# Fitting a nanobody to a helix-turn-helix protein

The nanobody covers a largely helical surface of its target, a DNA-binding helix-turn-helix protein from Eubacteriales. Leucines lie there among charged and polar side chains, bordered by loops.

Target: MESKDILALNLLRFRNDNNLSQEELAWKSGLSVKGYAQIERAEVQSSLKTLDKLSRGTGLSVLALLTHPSI

Starting nanobody: QVQLVESGGGLVQPGGSLRLSCAASGFTISSYIMTWVRQAPGKGPEWIATIILAGYTNYDDSTKGRFTISRDNAKNTLYLQMTSLKPEDTALYYCAKDTGGSLRELLSNKAYRGPGTQVTVSS

Co-folded model of the target and the binder:
């Protein structure tokens, strides 16, 4: 499991727990909808700058975004 | 034509088990994020579990350890194995292709979900 997969799982959980669309979460993070959707599908490697944007949009630390969801 | 059909619901006693199936046609399930969602009467939609393209899974805290999402790519079918069922699990269960909408948008658009299968947990 790569870091991009862990990030995708954590973002999906956050979005579903908060009943958000990809568009809403992309907006909160200062990302394009297309760019956010690629991250959520684990199609791209995210930069540290992008992780900081996602951290602001979700309110989760970068550590939390990259911590494997418990089984 | 994209189609999802859930099956395997029914009436069970508390502590029982069920396996839900979701047969997909018109698309390949391994190419999409797939999700189980449930809705009880008078409540909003509740996310249960997600499986991503690579096959990794995540669960809502209320069902973690009791429910297991899986897929069989050869059969193009998604599963939800449910154990230790409780009355609170009573709901209509939907299989959904995640297209980026919220849970409410997902349930309002039949193009992205099946008709659902009823699970009733009662003594």

All structures and binding effects here are computed, not measured. Numbering runs sequentially along each chain, without an antibody scheme. Each mutant is built on and compared with the incumbent, the best design so far.

## 1. p.Asn58Asp

Asn58 in CDR2 hydrogen-bonds to the target's Leu9 backbone and touches its Arg13 and Pro69. What is the predicted binding consequence of p.Asn58Asp?

Result: Improvement. Asp58 keeps target Pro69 and forms a salt bridge with Arg13, which probably explains the gain. This mutant becomes the incumbent.

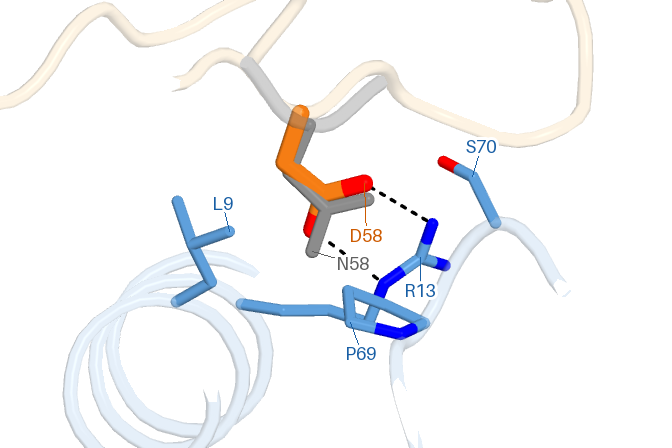
The p.Asn58Asp edit, old side chain gray and new orange, with target Leu9, Arg13 and Pro69 in blue. Only one of the repeated predictions is pictured each time, with dashes for its possible hydrogen bonds; the description keeps to bonds found in a majority of the models.

## 2. p.Ile33Trp, p.Asp58Phe

Ile33 in CDR1 rests against target Leu12, Glu40 and Arg41, while Asp58 pairs with target Arg13. If both become aromatic, do we lose predicted affinity?

Result: Yes, it falls sharply. The nanobody cannot be placed reliably. Crowding at 33 and the missing charge at 58 are both plausible causes.

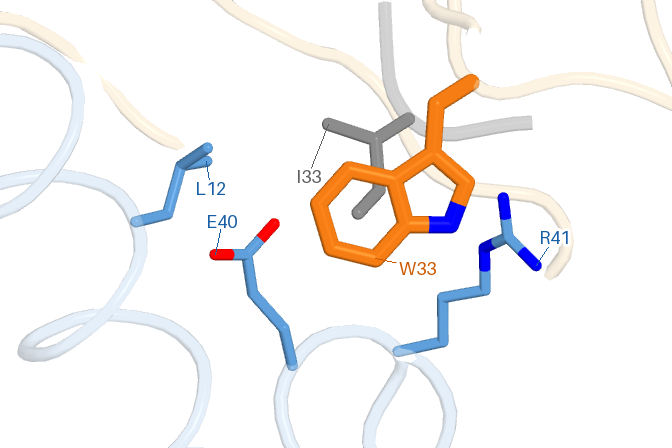
The p.Ile33Trp edit with target Leu12, Glu40 and Arg41.

## 3. p.Ile52Phe, p.Tyr59Asn

In CDR2, Ile52 touches target Leu9, and the Tyr59 backbone hydrogen-bonds to target Arg13. What happens to modelled binding with these edits?

Result: It drops steeply. Asn59 keeps the backbone bond, and Phe52 reaches target Ala8, Leu9 and Leu12. However, binder Ile33 loses target Glu40, Asp58 loses target Pro69, and Tyr56 loses its hydrogen bond to target Met1. The ring may displace its neighbours.

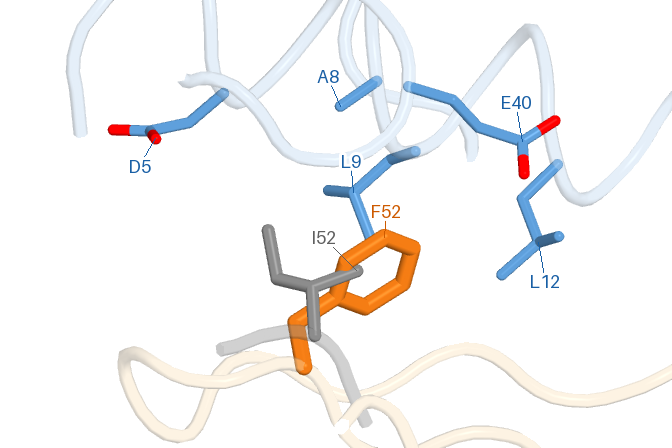
The p.Ile52Phe edit with target Ala8, Leu9 and Leu12.

## 4. p.Gly100Asp, p.Leu103Gly, p.Arg104Glu

In CDR3, Gly100 shares a backbone hydrogen bond with target Gln22, Leu103 contacts target Asn16 and Asn19, and Arg104 grazes that same Asn19. Which word describes the predicted effect on binding?

Result: Decline, and a large one. No dependable complex emerges. Moving glycines and adding two acids may reshape the loop.

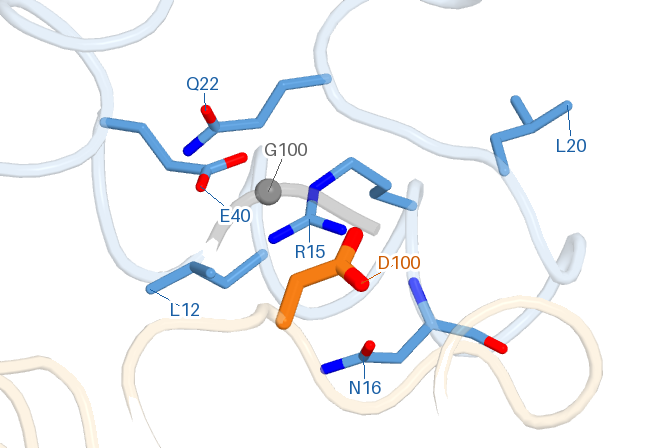
The p.Gly100Asp edit, overlaid on the earlier pose, with target Arg15, Gln22 and Glu40.

## 5. p.Thr57Val, p.Asp58Tyr, p.Arg104His

Binder Thr57 and Arg104 brush target Leu9 and Asn19 respectively, while Asp58 pairs with target Arg13. Does replacing all three cost predicted affinity?

Result: Yes, a great deal. The binding geometry is uncertain. Removing the salt bridge is a reasonable suspect, though it is not isolated here.

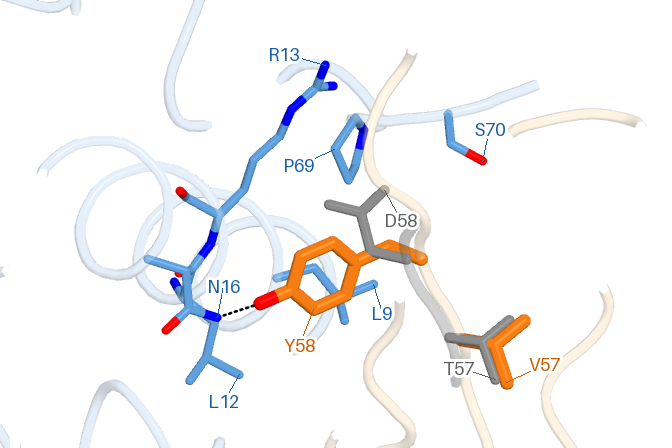
The p.Asp58Tyr and p.Thr57Val edits with target Leu9, Arg13 and Pro69.

## 6. p.Ile52Leu, p.Arg104Thr

Ile52 lies against target Leu9, and Arg104 just reaches target Asn19. How does modelled binding respond?

Result: It stays about level, so the incumbent remains. Leu52 preserves the hydrophobic contact, and Thr104 hydrogen-bonds to target Asn19 through backbone and side chain. Binder Ile33 loses target Glu40.

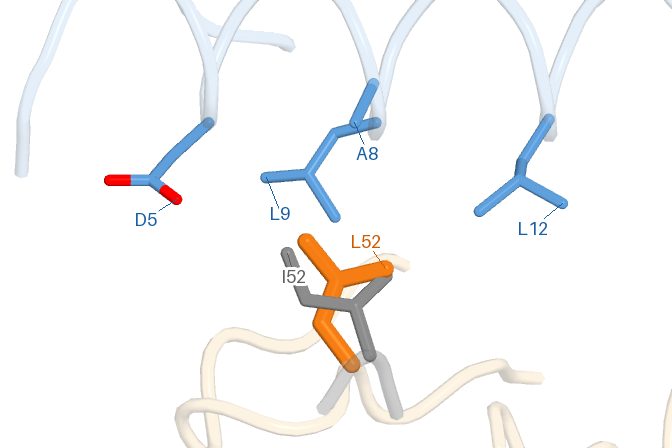
The p.Ile52Leu edit with target Asp5, Leu9 and Leu12.

## 7. p.Thr99Ser

Thr99 in CDR3 skims target Gln22. What is the predicted binding consequence of p.Thr99Ser?

Result: None. Ser99 makes no lasting contact, suggesting that the lost methyl matters little. The incumbent stays.

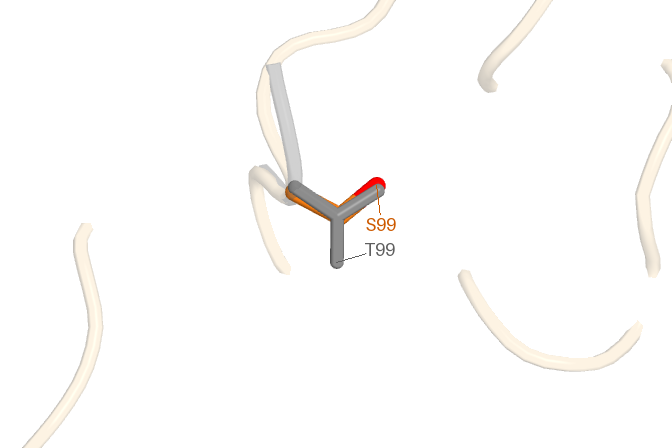
The p.Thr99Ser edit, with no target residue near enough to draw.

## 8. p.Ile52Thr

Ile52 meets target Leu9. If we substitute the smaller, polar threonine, do we lose predicted affinity?

Result: No, it is roughly kept. Thr52 only grazes target Leu9 and Leu12. Binder Lys64 gains a hydrogen bond to target Ser70, perhaps offsetting the one Tyr56 loses to target Met1. The edit is not adopted.

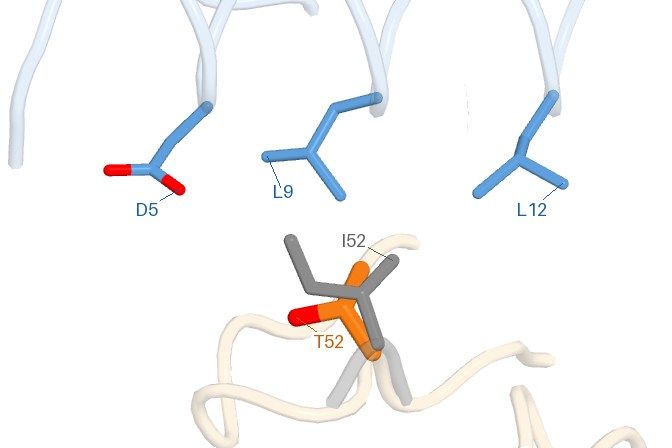
The p.Ile52Thr edit with target Asp5, Leu9 and Leu12.

## 9. p.Thr50Asn, p.Tyr56Lys, p.Arg104Thr

Tyr56 in CDR2 covers target Met1 and Asp5 and hydrogen-bonds to the Met1 backbone. Thr50 brushes target Leu12 and Asn16, and Arg104 target Asn19. What happens to modelled binding?

Result: It falls heavily, leaving no trustworthy pose. Thr104 is tolerated in mutant 6, so suspicion rests on Asn50 or the lost aromatic ring.

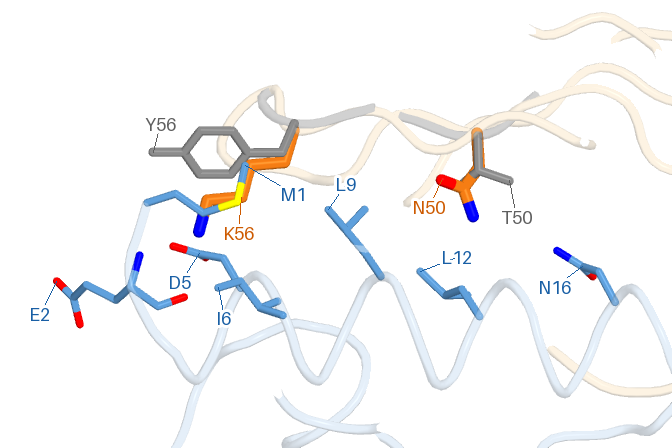
The p.Tyr56Lys and p.Thr50Asn edits, overlaid on the earlier pose, with target Met1, Asp5, Leu12 and Asn16.

## 10. p.Ser102Leu

Ser102 in CDR3 sits against target loop residues Asn19 and Leu20. Which word sums up the predicted effect of p.Ser102Leu?

Result: Decline. Leu102 touches target Leu20 and Ser21 instead, while binder Leu103 loses target Asn16 and Ile33 loses target Glu40. The added bulk probably shifts CDR3.

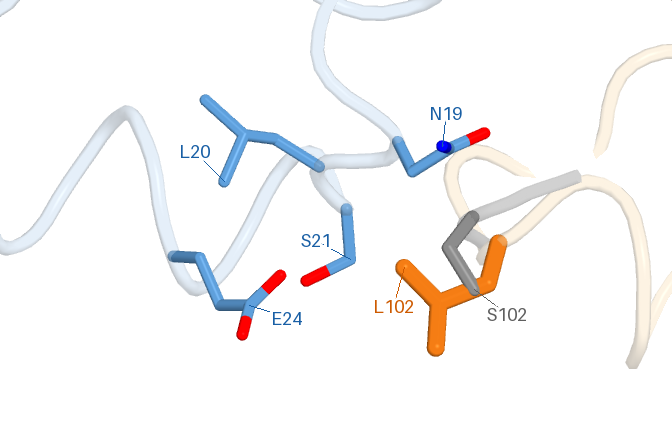
The p.Ser102Leu edit with target Asn19, Leu20 and Ser21.

## 11. p.Gly101His, p.Arg104Ser

The Gly101 backbone hydrogen-bonds to target Arg15, and Arg104 hardly meets target Asn19. If we make both edits, do we lose predicted affinity?

Result: No, we gain it, and both join the incumbent. His101 keeps the backbone bond, while Ser104 hydrogen-bonds to target Asn19 through backbone and side chain. That may help, but Thr104 bonds similarly in mutant 6 without a gain, so neither edit earns sole credit.

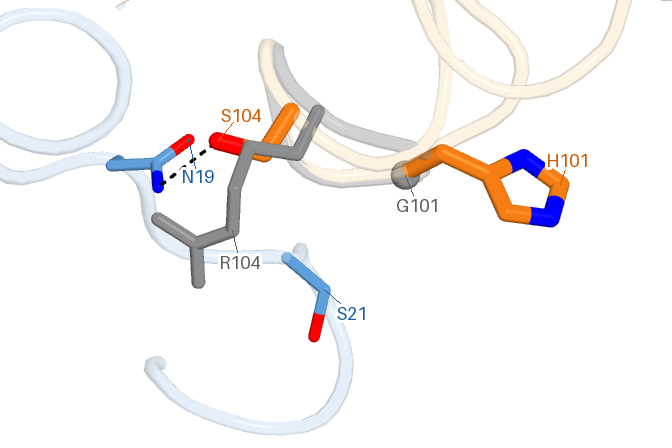
The p.Gly101His and p.Arg104Ser edits with target Asn19 and Ser21.

## 12. p.Leu103Asp, p.Ser104Asn

Leu103 leans on target Asn16, and both it and Ser104 hydrogen-bond to target Asn19. Where does modelled binding go?

Result: Far down. Asp103 retains its backbone bond but loses the packing, and Asn104 merely brushes target Asn19. Either loss could contribute.

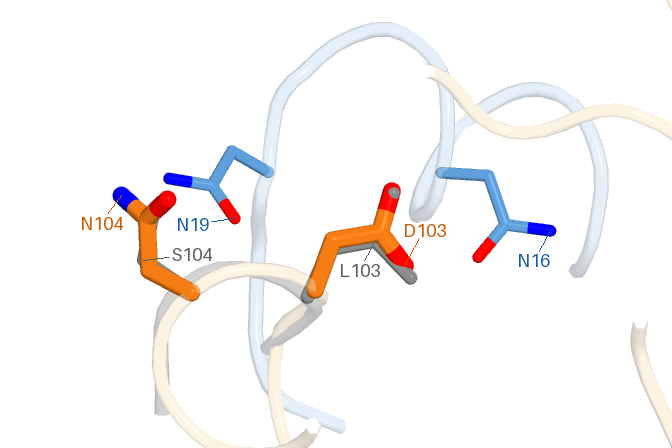
The p.Leu103Asp and p.Ser104Asn edits with target Asn16 and Asn19.

## 13. p.Ile52Leu, p.Leu53Thr, p.Thr99Ser

Ile52 now touches target Asp5 and Leu9, while binder Leu53 and Thr99 have no stable partners on the target. What is the predicted consequence?

Result: Improvement. All three edits carry forward. Leu52 touches only target Leu9, Thr53 and Ser99 remain unengaged, and binder Asp98 loses its salt bridge to target Arg15. These contacts do not explain the gain.

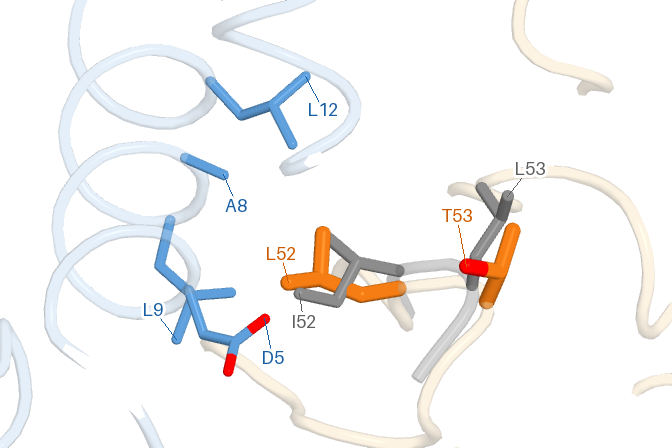
The p.Ile52Leu and p.Leu53Thr edits with target Asp5, Leu9 and Leu12.

## 14. p.Asp98Gly

Asp98 in CDR3 lies near another acid, target Glu40. If we remove its side chain, do we lose predicted affinity?

Result: Yes, severely. Gly98 has no persistent target contact. Relieving repulsion should help, so the cause may lie elsewhere, perhaps in a more flexible CDR3.

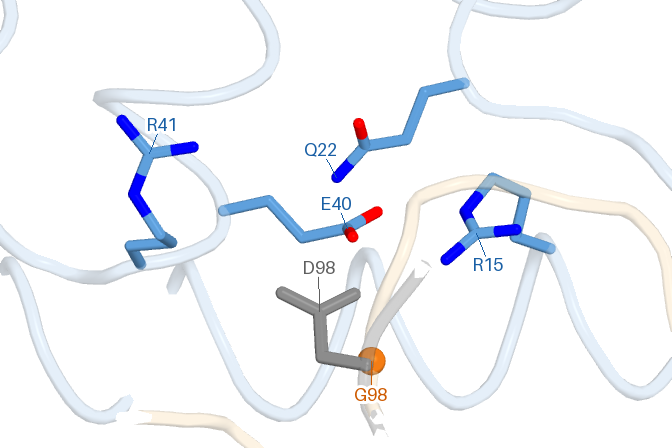
The p.Asp98Gly edit with target Arg15, Gln22 and Glu40.

## 15. p.Asp58Ala

Asp58 pairs with target Arg13 and touches target Pro69. What does p.Asp58Ala do to modelled binding?

Result: It weakens it greatly. Ala58 touches target Leu9 instead, and binder Tyr59 loses its backbone bond to target Arg13. Together with mutant 1, this suggests that the carboxylate anchors CDR2.

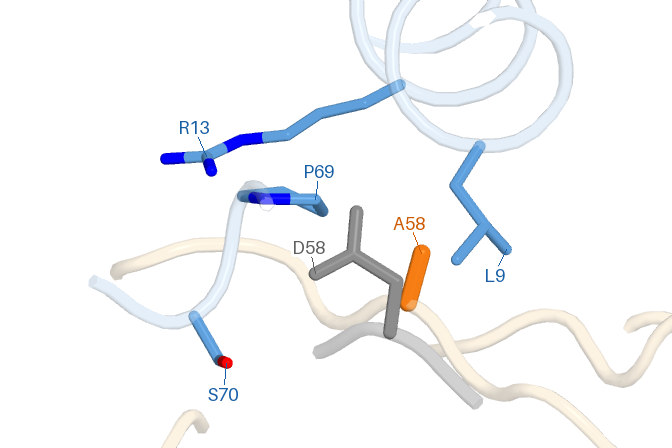
The p.Asp58Ala edit with target Leu9, Arg13 and Pro69.

## 16. p.Ile33Met, p.Ser102Ile

Ile33 contacts target Leu12 and Arg41, and Ser102 contacts target Asn19 and Leu20. Which word captures the predicted binding change?

Result: Decline, by a wide margin. The nanobody's placement is unresolved. Bulk at 102 would echo mutant 10, but Met33 may also contribute.

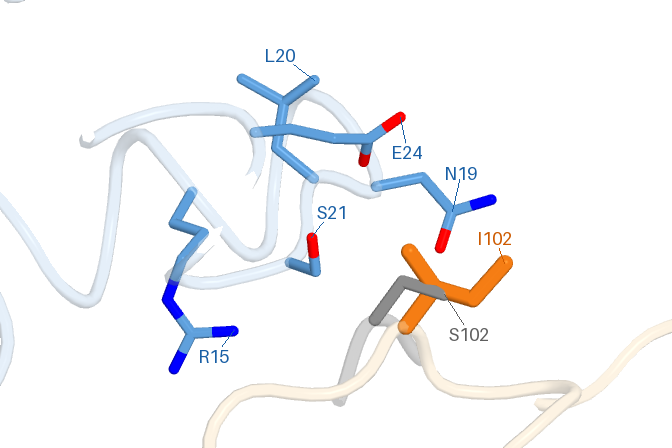
The p.Ser102Ile edit with target Asn19, Leu20 and Ser21.

## 17. p.Ile33Ala

Ile33 rests on target Leu12 and Arg41. If we trim it to alanine, do we lose predicted affinity?

Result: Yes, it falls. Ala33 holds neither contact, probably because a methyl group is too short to reach.

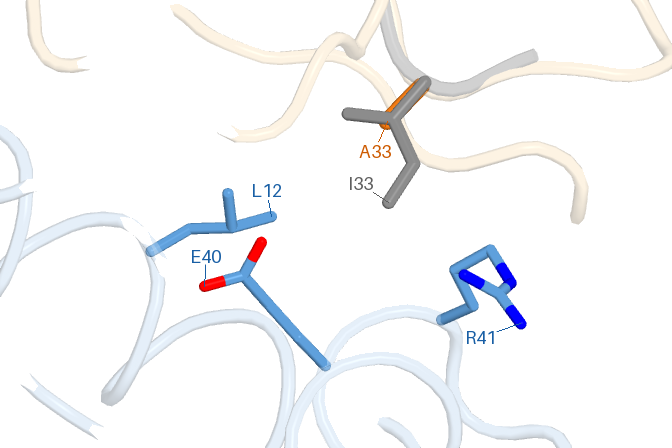
The p.Ile33Ala edit with target Leu12, Glu40 and Arg41.

## 18. p.Thr50Arg, p.His101Arg

Thr50 lightly touches target Leu12 and Asn16, and the His101 backbone bonds to target Arg15. What happens to modelled binding with two arginines?

Result: It goes down. Arg101 keeps the backbone bond, and Arg50 meets target Leu12 and hydrogen-bonds to target Asn16. Binder Trp47 gains a bond to target Asp17, but Asp58 loses target Pro69. Positive charge near the target's arginines may outweigh the new contacts.

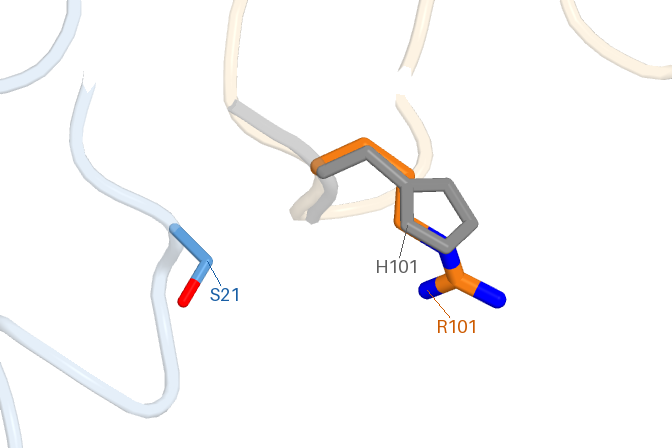
The p.His101Arg edit with target Ser21.

## 19. p.Leu52Phe

Leu52 sits against target Leu9. What is the predicted binding consequence of p.Leu52Phe?

Result: Decline, a steep one. Phe52 spreads over target Ala8, Leu9 and Leu12, but binder Tyr56 loses its bond to target Met1 and Asp58 loses target Pro69. The ring alone reproduces these losses from mutant 3, suggesting that it wedges CDR2 out of position.

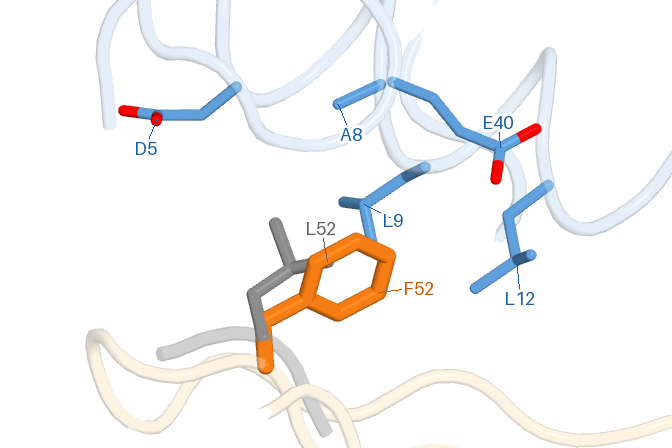
The p.Leu52Phe edit with target Ala8, Leu9 and Leu12.

## What this target wants

Mutant 13 is the best overall and is predicted to bind far better than the start, with a confidently modelled interface. It carries p.Ile52Leu, p.Leu53Thr, p.Asn58Asp, p.Thr99Ser, p.Gly101His and p.Arg104Ser.

Final nanobody: QVQLVESGGGLVQPGGSLRLSCAASGFTISSYIMTWVRQAPGKGPEWIATILTAGYTDYDDSTKGRFTISRDNAKNTLYLQMTSLKPEDTALYYCAKDSGHSLSELLSNKAYRGPGTQVTVSS

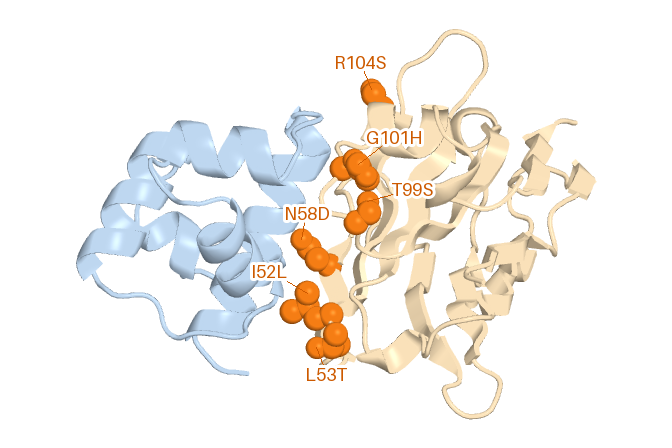
The final complex, target pale blue and binder pale orange, with changed side chains as orange spheres.

The predictions most clearly favor aspartate at binder position 58, joining framework Asp61 in pairing with target Arg13. They favor isoleucine at 33 against target Leu12, and a moderate side chain at 52 against target Leu9, where leucine, isoleucine and threonine all serve. Tyr56 over target Met1 looks worth keeping, though it is never edited alone.

In CDR3, they favor retaining Asp98 and a small Ser102. Combined edits also point to Leu103 against target Asn16, a small hydroxyl side chain at 104, and intact backbone bonds to target Arg15, Asn19 and Gln22.

They disfavor phenylalanine at 52, alanine at 33, glycine at 98, bulk at 102, paired arginines at 50 and 101, and losing the acid at 58.